# Shaping an antibody against a MerR family regulator

A lone phenylalanine lies among the histidines and acidic side chains of this site on a MerR family transcriptional regulator from Bacteroidota. The binder is an antibody Fv. All structures and outcomes here are computed, not measured.

Target: MTNNEYITLASLCDHYQIEMTFIEDLKNNDLLEITYLENAPCIHQEALRHLEKMFRLHQDLQINVAGIDAVFHLLNQVEDLQHQIQNLQHRLQIYE

Starting design: VH: QVQLVQSGAEVKKPGSSVKVSCKASGYNLFNSLINWVRQAPGQGLEYLGIIDFYKGTPNYNEKFKGRVTITADKSTSTAYMELSSLRSEDTAVYYCARTRNLGRGIFIGFFVWGQGTMVTVSS VL: DVVMTQSPLSLPVTLGQPASISCRSSQSLLDDNGNNLFYWFQQRPGQSPRRLIYQASARFSGVPDRFSGSGSGTDFTLKISRVEAEDVGVYYCMQYLHFPRTFGQGTKLEIK

Co-folded model of the target and the binder:
Amino acid sequence: MTNNEYITLASLCDHYQIEMTFIEDLKNNDLLEITYLENAPCIHQEALRHLEKMFRLHQDLQINVAGIDAVFHLLNQVEDLQHQIQNLQHRLQIYE
Amino acid sequence: QVQLVQSGAEVKKPGSSVKVSCKASGYNLFNSLINWVRQAPGQGLEYLGIIDFYKGTPNYNEKFKGRVTITADKSTSTAYMELSSLRSEDTAVYYCARTRNLGRGIFIGFFVWGQGTMVTVSS
Amino acid sequence: DVVMTQSPLSLPVTLGQPASISCRSSQSLLDDNGNNLFYWFQQRPGQSPRRLIYQASARFSGVPDRFSGSGSGTDFTLKISRVEAEDVGVYYCMQYLHFPRTFGQGTKLEIK
């Protein structure tokens, strides 16, 4: 019986038609944490959106797991730069 | 599987320095952060600092700033923590631990601990 | 520094009975996205710390389902539904939102 905060990998793989080797690669690279409930492998529902992004990068753009990690690294850098730009723009508005 | 293997135990005299290594093995090292934590005998856990493995930029707990140096070598997948001007109260097991930050709103905590390195400071 | 206060610091428990450990943070541990950057670790005698719970409530791989975490913001709880002999050790909470990262004092779980 699955906790309503967790989704079984069987259900996810069925819905998205994901290979288990991809899931294993994500786990081994600390991109996805798997919890066992009643001996069934599950993920926390809050990780679903993250998994969906990783799957789309893999399926649609042919990006392997190492590349997915690099994409998130770059997106974090872009996000940091965007925040720095917003902060500088706010400070300049004070002087207008 | 991601594993952290630390260097062996060390016995040091007061006033000297120790450098503990932490070798990461596994797939990709992007977004890897190496934390350093110590535990004196019979005591709790105390945070020393962290390094962003790829940027090489450390951040130190102010308690240890000036005595601790944290570095990373991308080519060998190894992080280092060096503690100088050793005192008897620095006797502790020193741990490295890997964490990751996967971006906004999607954070899956990853805490892989090394096996620990006993550092004994005695006259 | 953010102060993490655990209660109790010593917890003798009869085998098969439940155990509960609380941890209170001097500051909120909710990030901008509503995630609690709060963790539970277990340290068995003579071993390095072992990860148990991340983001307050999610179990790490390999952690038995008798362990559960709850709470948000400043107040957090770790529960063990049925204590087993292998659960003996010290339990630490930790916050990862504020720098430096800080730990609770530890709760020593013993079988009485």
């Amino acid at each position: 019986m699955t906790n309503n905060e967790y989704i079984t990998l069987a259900s996810l793989c069925d819905h998205y038609q994901i290979e288990m080797t991809f899931i294993e690669d994500l786990k081994n690279n600390d991109l996805l944490e798997i919890t066992y409930l009643e001996n069934a492998p599950c993920i926390h529902q809050e990780a679903l959106r993250h998994l969906e992004k990783m799957f789309r990068l893999h399926q649609d753009l042919q990006i392997n797991v190492a590349g997915i990690d690099a994409v998130f690294h770059l997106l974090n850098q872009v996000e940091d730069l965007q925040h720095q730009i917003q902060n500088l723009q706010h400070r300049l508005q004070i002087y207008e | 599987q991601v594993q952290l293997v630390q260097s062996g135990a060390e016995v040091k005299k007061p006033g000297s320095s120790v450098k503990v290594s932490c070798k990461a093995s596994g797939y990709n090292l992007f977004n890897s952060l190496i934390n350093w934590v110590r535990q004196a005998p019979g005591q709790g856990l105390e945070y020393l600092g962290i390094i962003d493995f790829y940027k090489g930029t450390p951040n130190y707990n102010e308690k240890f700033k000036g005595r601790v140096t944290i570095t990373a070598d991308k080519s060998t997948s190894t992080a280092y923590m060096e503690l100088s001007s050793l005192r008897s109260e620095d006797t502790a097991v020193y741990y490295c631990a890997r964490t990751r930050n996967l971006g906004r709103g999607i954070f899956i905590g990853f805490f892989v601990w090394g096996q620990g390195t006993m550092v004994t400071v005695s006259s | 520094d953010v102060v993490m206060t655990q209660s109790p610091l010593s917890l003798p428990v009869t085998l098969g009975q439940p155990a509960s450990i609380s941890c209170r943070s001097s500051q909120s541990l909710l990030d901008d996205n509503g995630n609690n950057l709060f963790y539970w670790f277990q340290q068995r005698p003579g071993q390095s710390p072992r990860r148990l719970i991340y983001q307050a409530s999610a179990r790490f791989s390999g952690v038995p389902d008798r362990f559960s975490g709850s709470g948000s913001g400043t107040d957090f709880t770790l529960k063990i539904s049925r204590v087993e002999a292998e659960d003996v050790g010290v339990y630490y909470c930790m916050q990862y939102l504020h720098f430096p990262r800080t730990f609770g004092q530890g709760t020593k779980l013993e079988i009485k």

Antibody residues are labeled VH or VL and numbered sequentially along each chain; unlabeled residues belong to the target. Each variant is built on the running best, initially the starting design.

## VH F to Y at position 30, T to S at 99, I to F at 106; VL H to Q at 98

VH F30 rests against D69, A70 and H73, and VH I106 against H50; the other two make no steady contact. With these mutations, predicted binding holds about steady, and they are not kept. No reliable structure emerges to explain why.

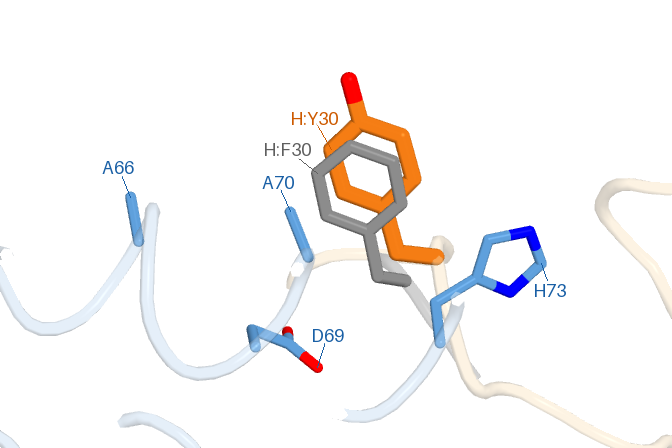
VH F to Y at position 30, old side chain gray and new orange, with target D69, A70 and H73 in blue. The close-ups each come from a single predicted structure, whose polar contacts are dashed; the text follows the consensus of the predictions, so the two can differ.

## VH F to W at position 30, R to F at 100, I to F at 106, I to L at 108

Alongside those contacts of VH F30 and VH I106, VH R100 pairs with D69 and bonds to the N29 backbone, while VH I108 touches E33. The combination is predicted to be unfavorable for binding. Its pose is uncertain, but phenylalanine cannot replace a salt bridge.

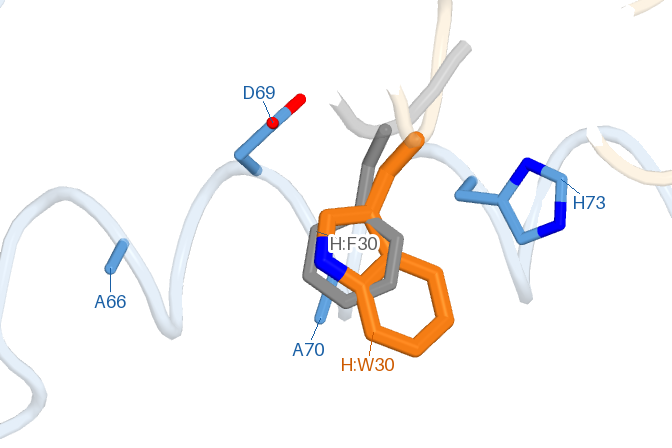
VH F to W at position 30, near target D69, A70 and H73.

## VH L to D at position 102, I to L at 108, F to Y at 110

VH L102 contacts L31 and H50, VH I108 meets E33, and VH F110 covers D30 through L32. This variant is modelled to bind worse. No dependable pose results, though burying a carboxylate beside L31 is plausibly costly.

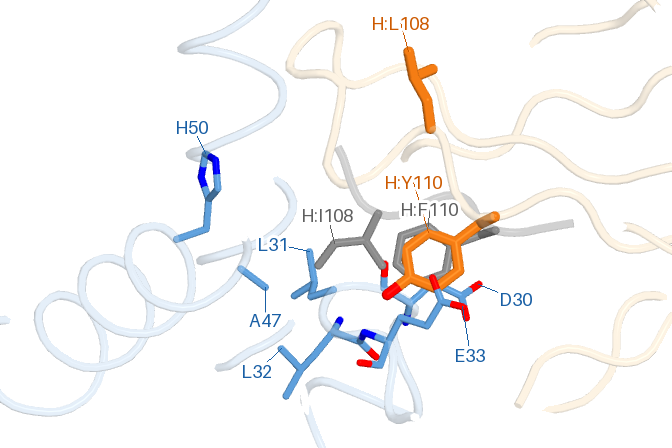
VH F to Y at position 110 and I to L at 108, near target D30 through E33.

## VH N to R at position 28, N to T at 101; VL Q to N at 55

VH N28 touches D69, the VH N101 backbone bonds to N76, and VL Q55 grazes E46. Computed binding stays about level, so the starting design remains. The replacements make only glancing contacts; VH V2 gains D30, while VH N31 loses its hydrogen bonds to D69.

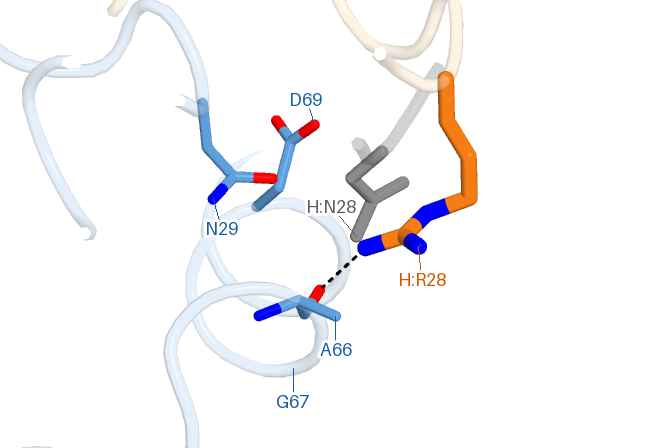
VH N to R at position 28, near target A66 and D69.

## VH R to Y at position 98, R to A at 100, V to I at 112

VH R98 and VH R100 form salt bridges with D30 and D69 respectively; VH V112 has no steady partner. These mutations are unfavorable for predicted binding. The geometry is unresolved, but removing two positive charges from an acidic surface is a likely cause.

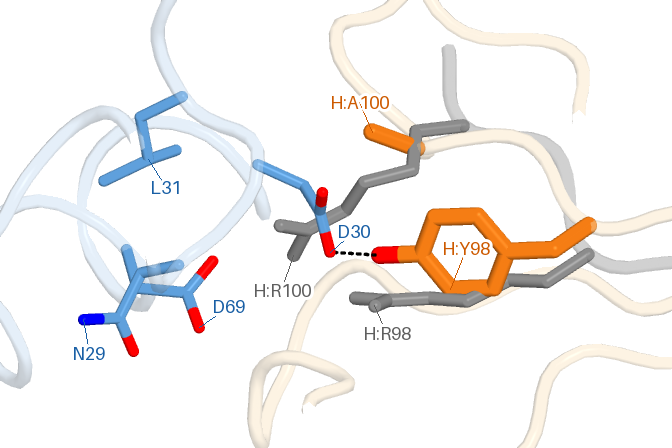
VH R to A at position 100 and R to Y at 98, near target D30 and D69.

## VH F to V at position 30; VL A to T at 58, R to P at 59

VH F30 lies on the D69 helix, VL A58 touches H44, and the VL R59 backbone bonds to Y6 and T35. The variant is expected to bind worse. Proline may disturb that backbone, although no trustworthy pose confirms this.

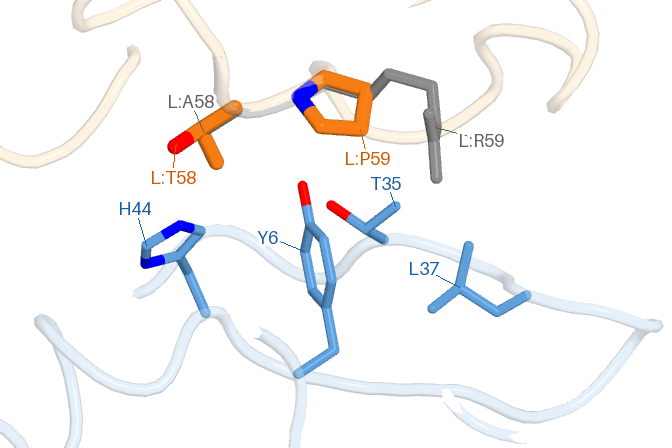
VL R to P at position 59 and A to T at 58, laid onto the earlier pose near target Y6, T35 and H44.

## VH I to Y at position 106; VL S to D at 61

VH I106 touches H50, while VL S61 hydrogen-bonds with E33 and the I34 backbone. With this pair, predicted binding rises sharply, and the variant becomes the running best.

The pose shifts. VH Y106 spreads across E46, A47 and H50, VL D61 forms a salt bridge with K27 and a hydrogen bond to Y36, and VH L102 reaches the site's phenylalanine, F72. Broader packing and charge pairing probably help, but the two mutations' contributions cannot be separated.

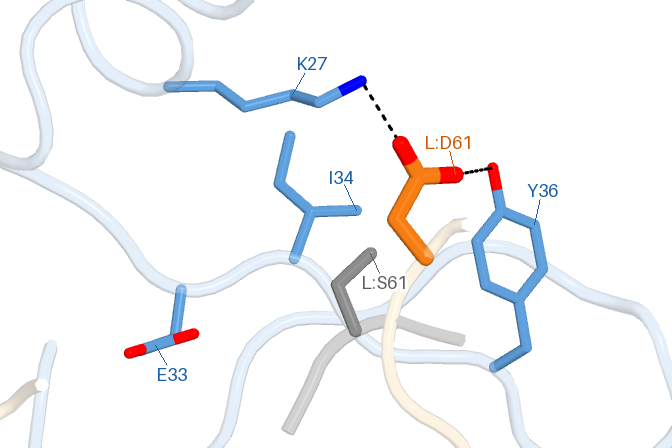
VL S to D at position 61, near target K27 and Y36.

## VH Y to D at position 54; VL F to K at 60

VH Y54 leans on H73, and VL F60 brushes E33 and T35. The pair is predicted to be strongly unfavorable for binding. No clear pose emerges; trading an aromatic ring for a negative charge beside an acidic helix may contribute.

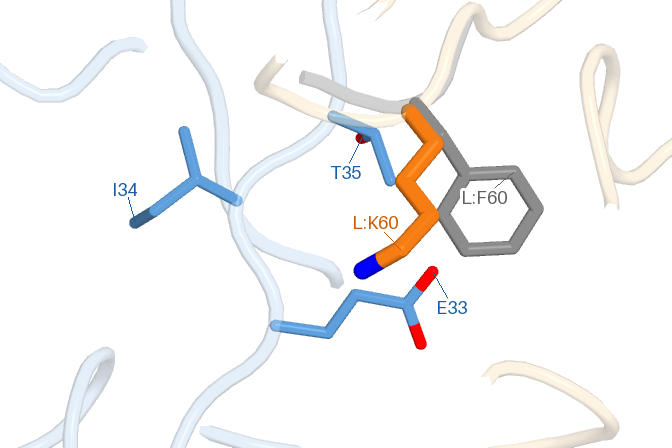
VL F to K at position 60, near target E33 and T35.

## VH F to I at position 30, L to I at 102; VL Y to N at 54

VH F30 covers D69, A70 and H73; VH L102 contacts L31, F72 and H50; VL Y54 touches T35 and H44 and bonds to E46. This variant is modelled to bind better, and all three mutations carry forward.

VH I30 keeps H73, VH I102 keeps L31 and F72, and VL N54 touches T35 while its backbone bonds to Y6. Smaller side chains may let the surfaces settle together, as VH N31 and VH R104 also rearrange their hydrogen bonds.

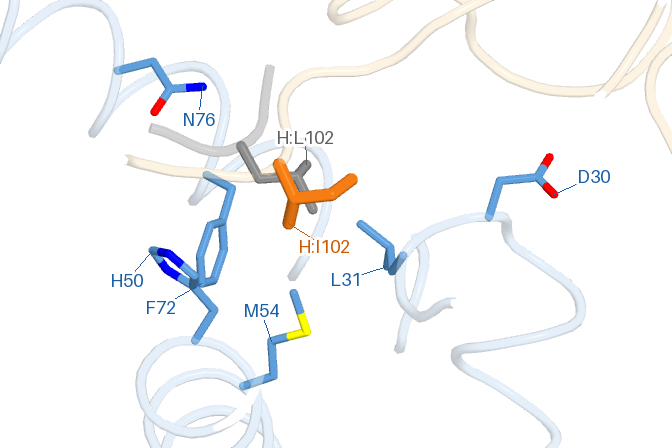
VH L to I at position 102, near target L31, H50 and F72.

## VH R to K at position 100, G to S at 103, F to T at 111; VL N to R at 33

VH R100 engages N29, D30 and D69, VH G103 skims H50 and N76, VH F111 touches D30, and VL N33 bonds to E46. Computed binding rises, making this the running best.

VH K100 preserves the D69 salt bridge, and VH T111 still meets D30. VH S103 adds a hydrogen bond to H50 and VL R33 a salt bridge to E46; either could underlie the gain.

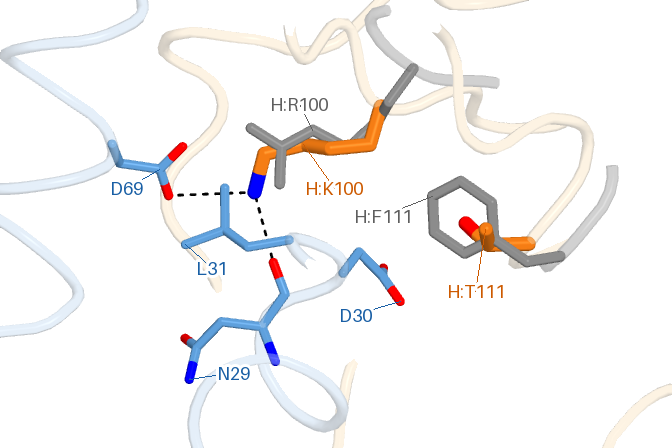
VH R to K at position 100 and F to T at 111, near target N29, D30 and D69.

## VH R to S at position 104; VL N to Y at 54, A to N at 58

VH R104 pairs with D80 and contacts E79 and H83. VL N54 now only grazes Y6, while VL A58 sits against Y6 and T35. The set is highly unfavorable for predicted binding. VH S104 loses the salt bridge, VL Y54 meets T35, and VL N58 bonds to Y6. Lost charge or added VL bulk could be responsible.

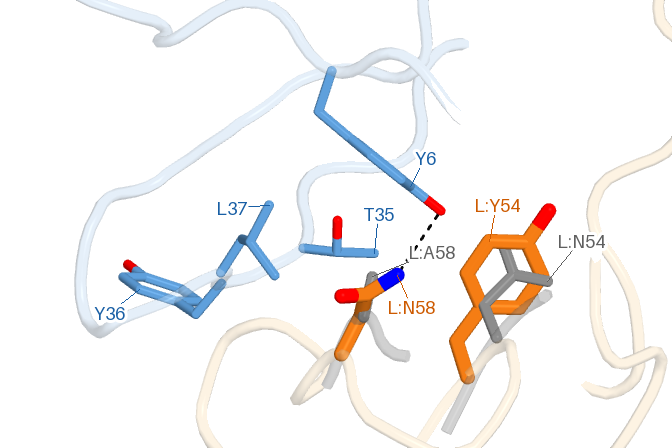
VL A to N at position 58 and N to Y at 54, near target Y6 and T35.

## VH N to M at position 31, I to L at 102, I to L at 108; VL S to P at 57

VH N31 hydrogen-bonds to D69 and H73, VH I102 contacts L31, H50 and F72, VH I108 spans D30 through E33, and VL S57 brushes Y36 and L37. The variant is expected to bind worse. Methionine forfeits the hydrogen bonds and both leucines cover less of the target, suggesting a looser fit.

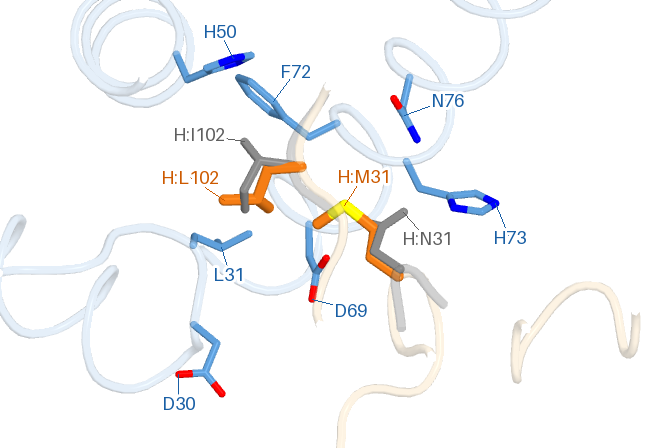
VH I to L at position 102 and N to M at 31, near target L31, D69, F72 and H73.

## VH N to L at position 31; VL N to Y at 54

VH N31 bonds to D69 and H73, and VL N54 lightly touches Y6. With both replaced, modelled binding drops. VH L31 lies against D69, A70 and H73 without hydrogen bonds, and VL Y54 meets T35. Nonpolar contact seems a poor substitute at VH 31, though the tyrosine may share the blame.

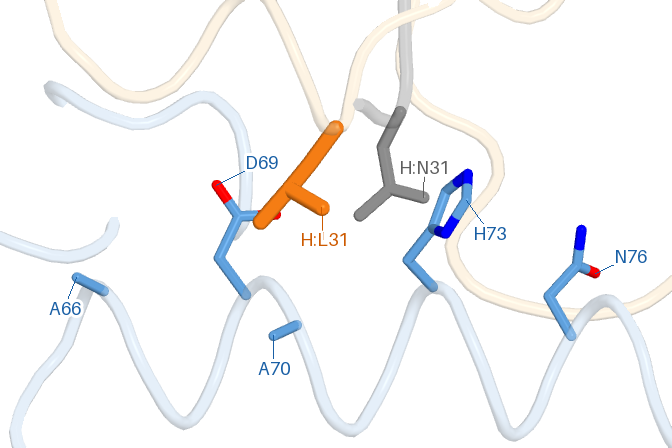
VH N to L at position 31, near target D69, A70 and H73.

## VL N to Y at position 54, A to N at 58

VL N54 skims Y6, and VL A58 rests on Y6 and T35. This pair is predicted to be strongly unfavorable, even with VH R104 intact. VL Y54 touches T35 and VL N58 bonds to both Y6 and T35, so the contacts do not explain the loss. More hydrogen bonds need not mean a better interface.

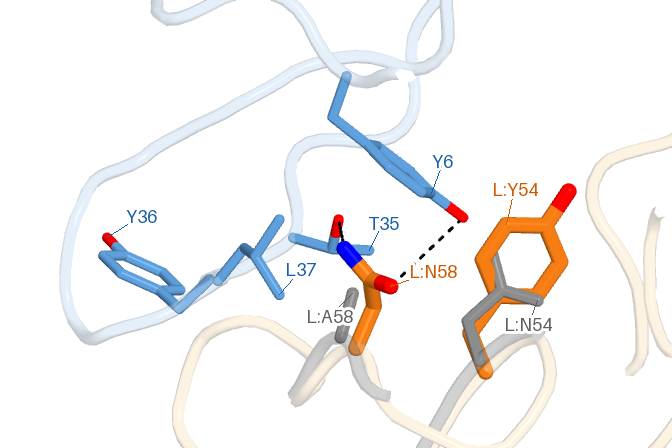
VL A to N at position 58 and N to Y at 54, near target Y6, T35 and Y36.

## VL R to H at position 33, N to K at 35, A to F at 58, F to N at 60

VL R33 pairs with E46, VL N35 bonds to H44 and E46, VL A58 meets Y6 and T35, and VL F60 covers E33 and T35. The variant is computed to bind worse. VL K35 takes over the salt bridge as VL H33 disengages, VL F58 also reaches H44, and VL N60 makes little contact. Lost packing at VL 60 or bulk at VL 58 may be the cause.

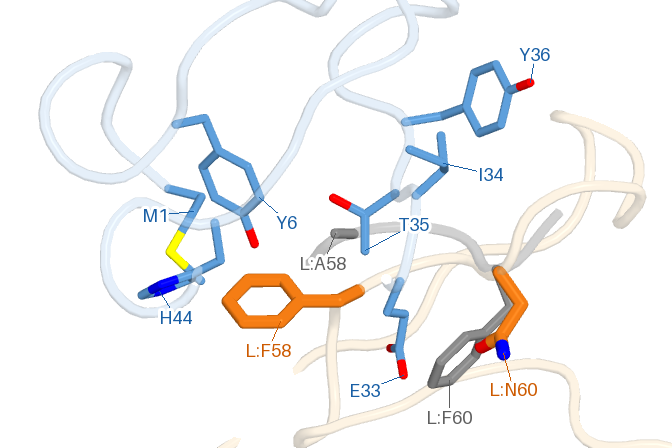
VL A to F at position 58 and F to N at 60, near target Y6, E33, T35 and H44.

## VH I to F at position 102, S to R at 103

VH I102 nestles among L31, H50 and F72, and VH S103 bonds to H50. With these mutations, predicted binding falls. VH F102 loses H50; VH R103 pairs with E79 but approaches K53, while VH R104 moves toward R49. Repulsion between positive charges may outweigh the new salt bridge.

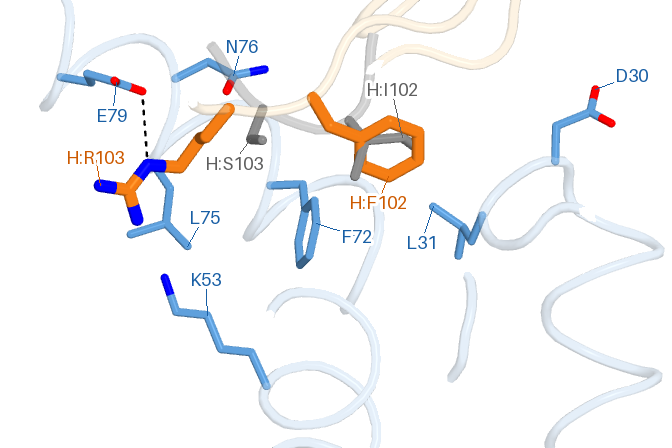
VH I to F at position 102 and S to R at 103, near target L31, K53, F72 and E79.

## What this target wants from a binder

The best design carries I30, K100, I102, S103, Y106 and T111 in VH, and R33, N54 and D61 in VL. It is predicted to bind far better than the start, with moderate confidence in its interface.

Final design: VH: QVQLVQSGAEVKKPGSSVKVSCKASGYNLINSLINWVRQAPGQGLEYLGIIDFYKGTPNYNEKFKGRVTITADKSTSTAYMELSSLRSEDTAVYYCARTKNISRGYFIGFTVWGQGTMVTVSS VL: DVVMTQSPLSLPVTLGQPASISCRSSQSLLDDRGNNLFYWFQQRPGQSPRRLINQASARFDGVPDRFSGSGSGTDFTLKISRVEAEDVGVYYCMQYLHFPRTFGQGTKLEIK

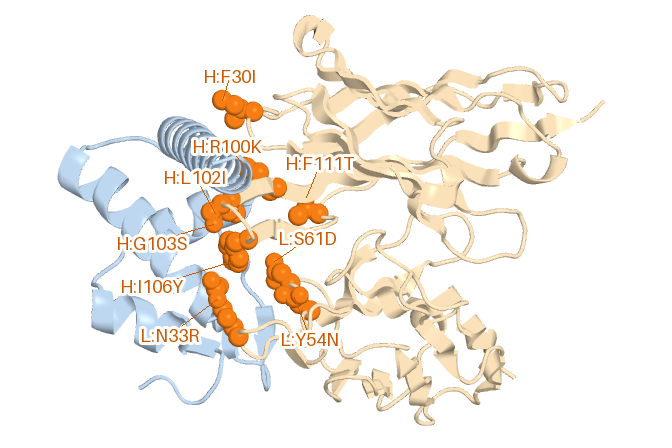
The final complex, target pale blue and binder pale orange, with side chains that differ from the start as orange spheres.

The predictions favor matched charges: positive side chains at VH 98, VH 100, VH 104 and VL 33 facing D30, D69, D80 and E46 respectively, and aspartate at VL 61 facing K27. For packing, they favor isoleucine at VH 102 against L31 and F72 and at VH 108 along D30 through E33, with aromatic rings at VH 54, VH 106 and VL 60. Small polar residues at VH 31 and VH 103 supply hydrogen bonds to D69, H73 and H50.

They disfavor stripping the positive charges at VH 98 and 100, making VH 31 nonpolar, placing charge or an aromatic ring at VH 102, bringing arginine near K53, and especially enlarging VL 54 and 58 together. Because every variant combines mutations, these preferences for single positions remain inferences.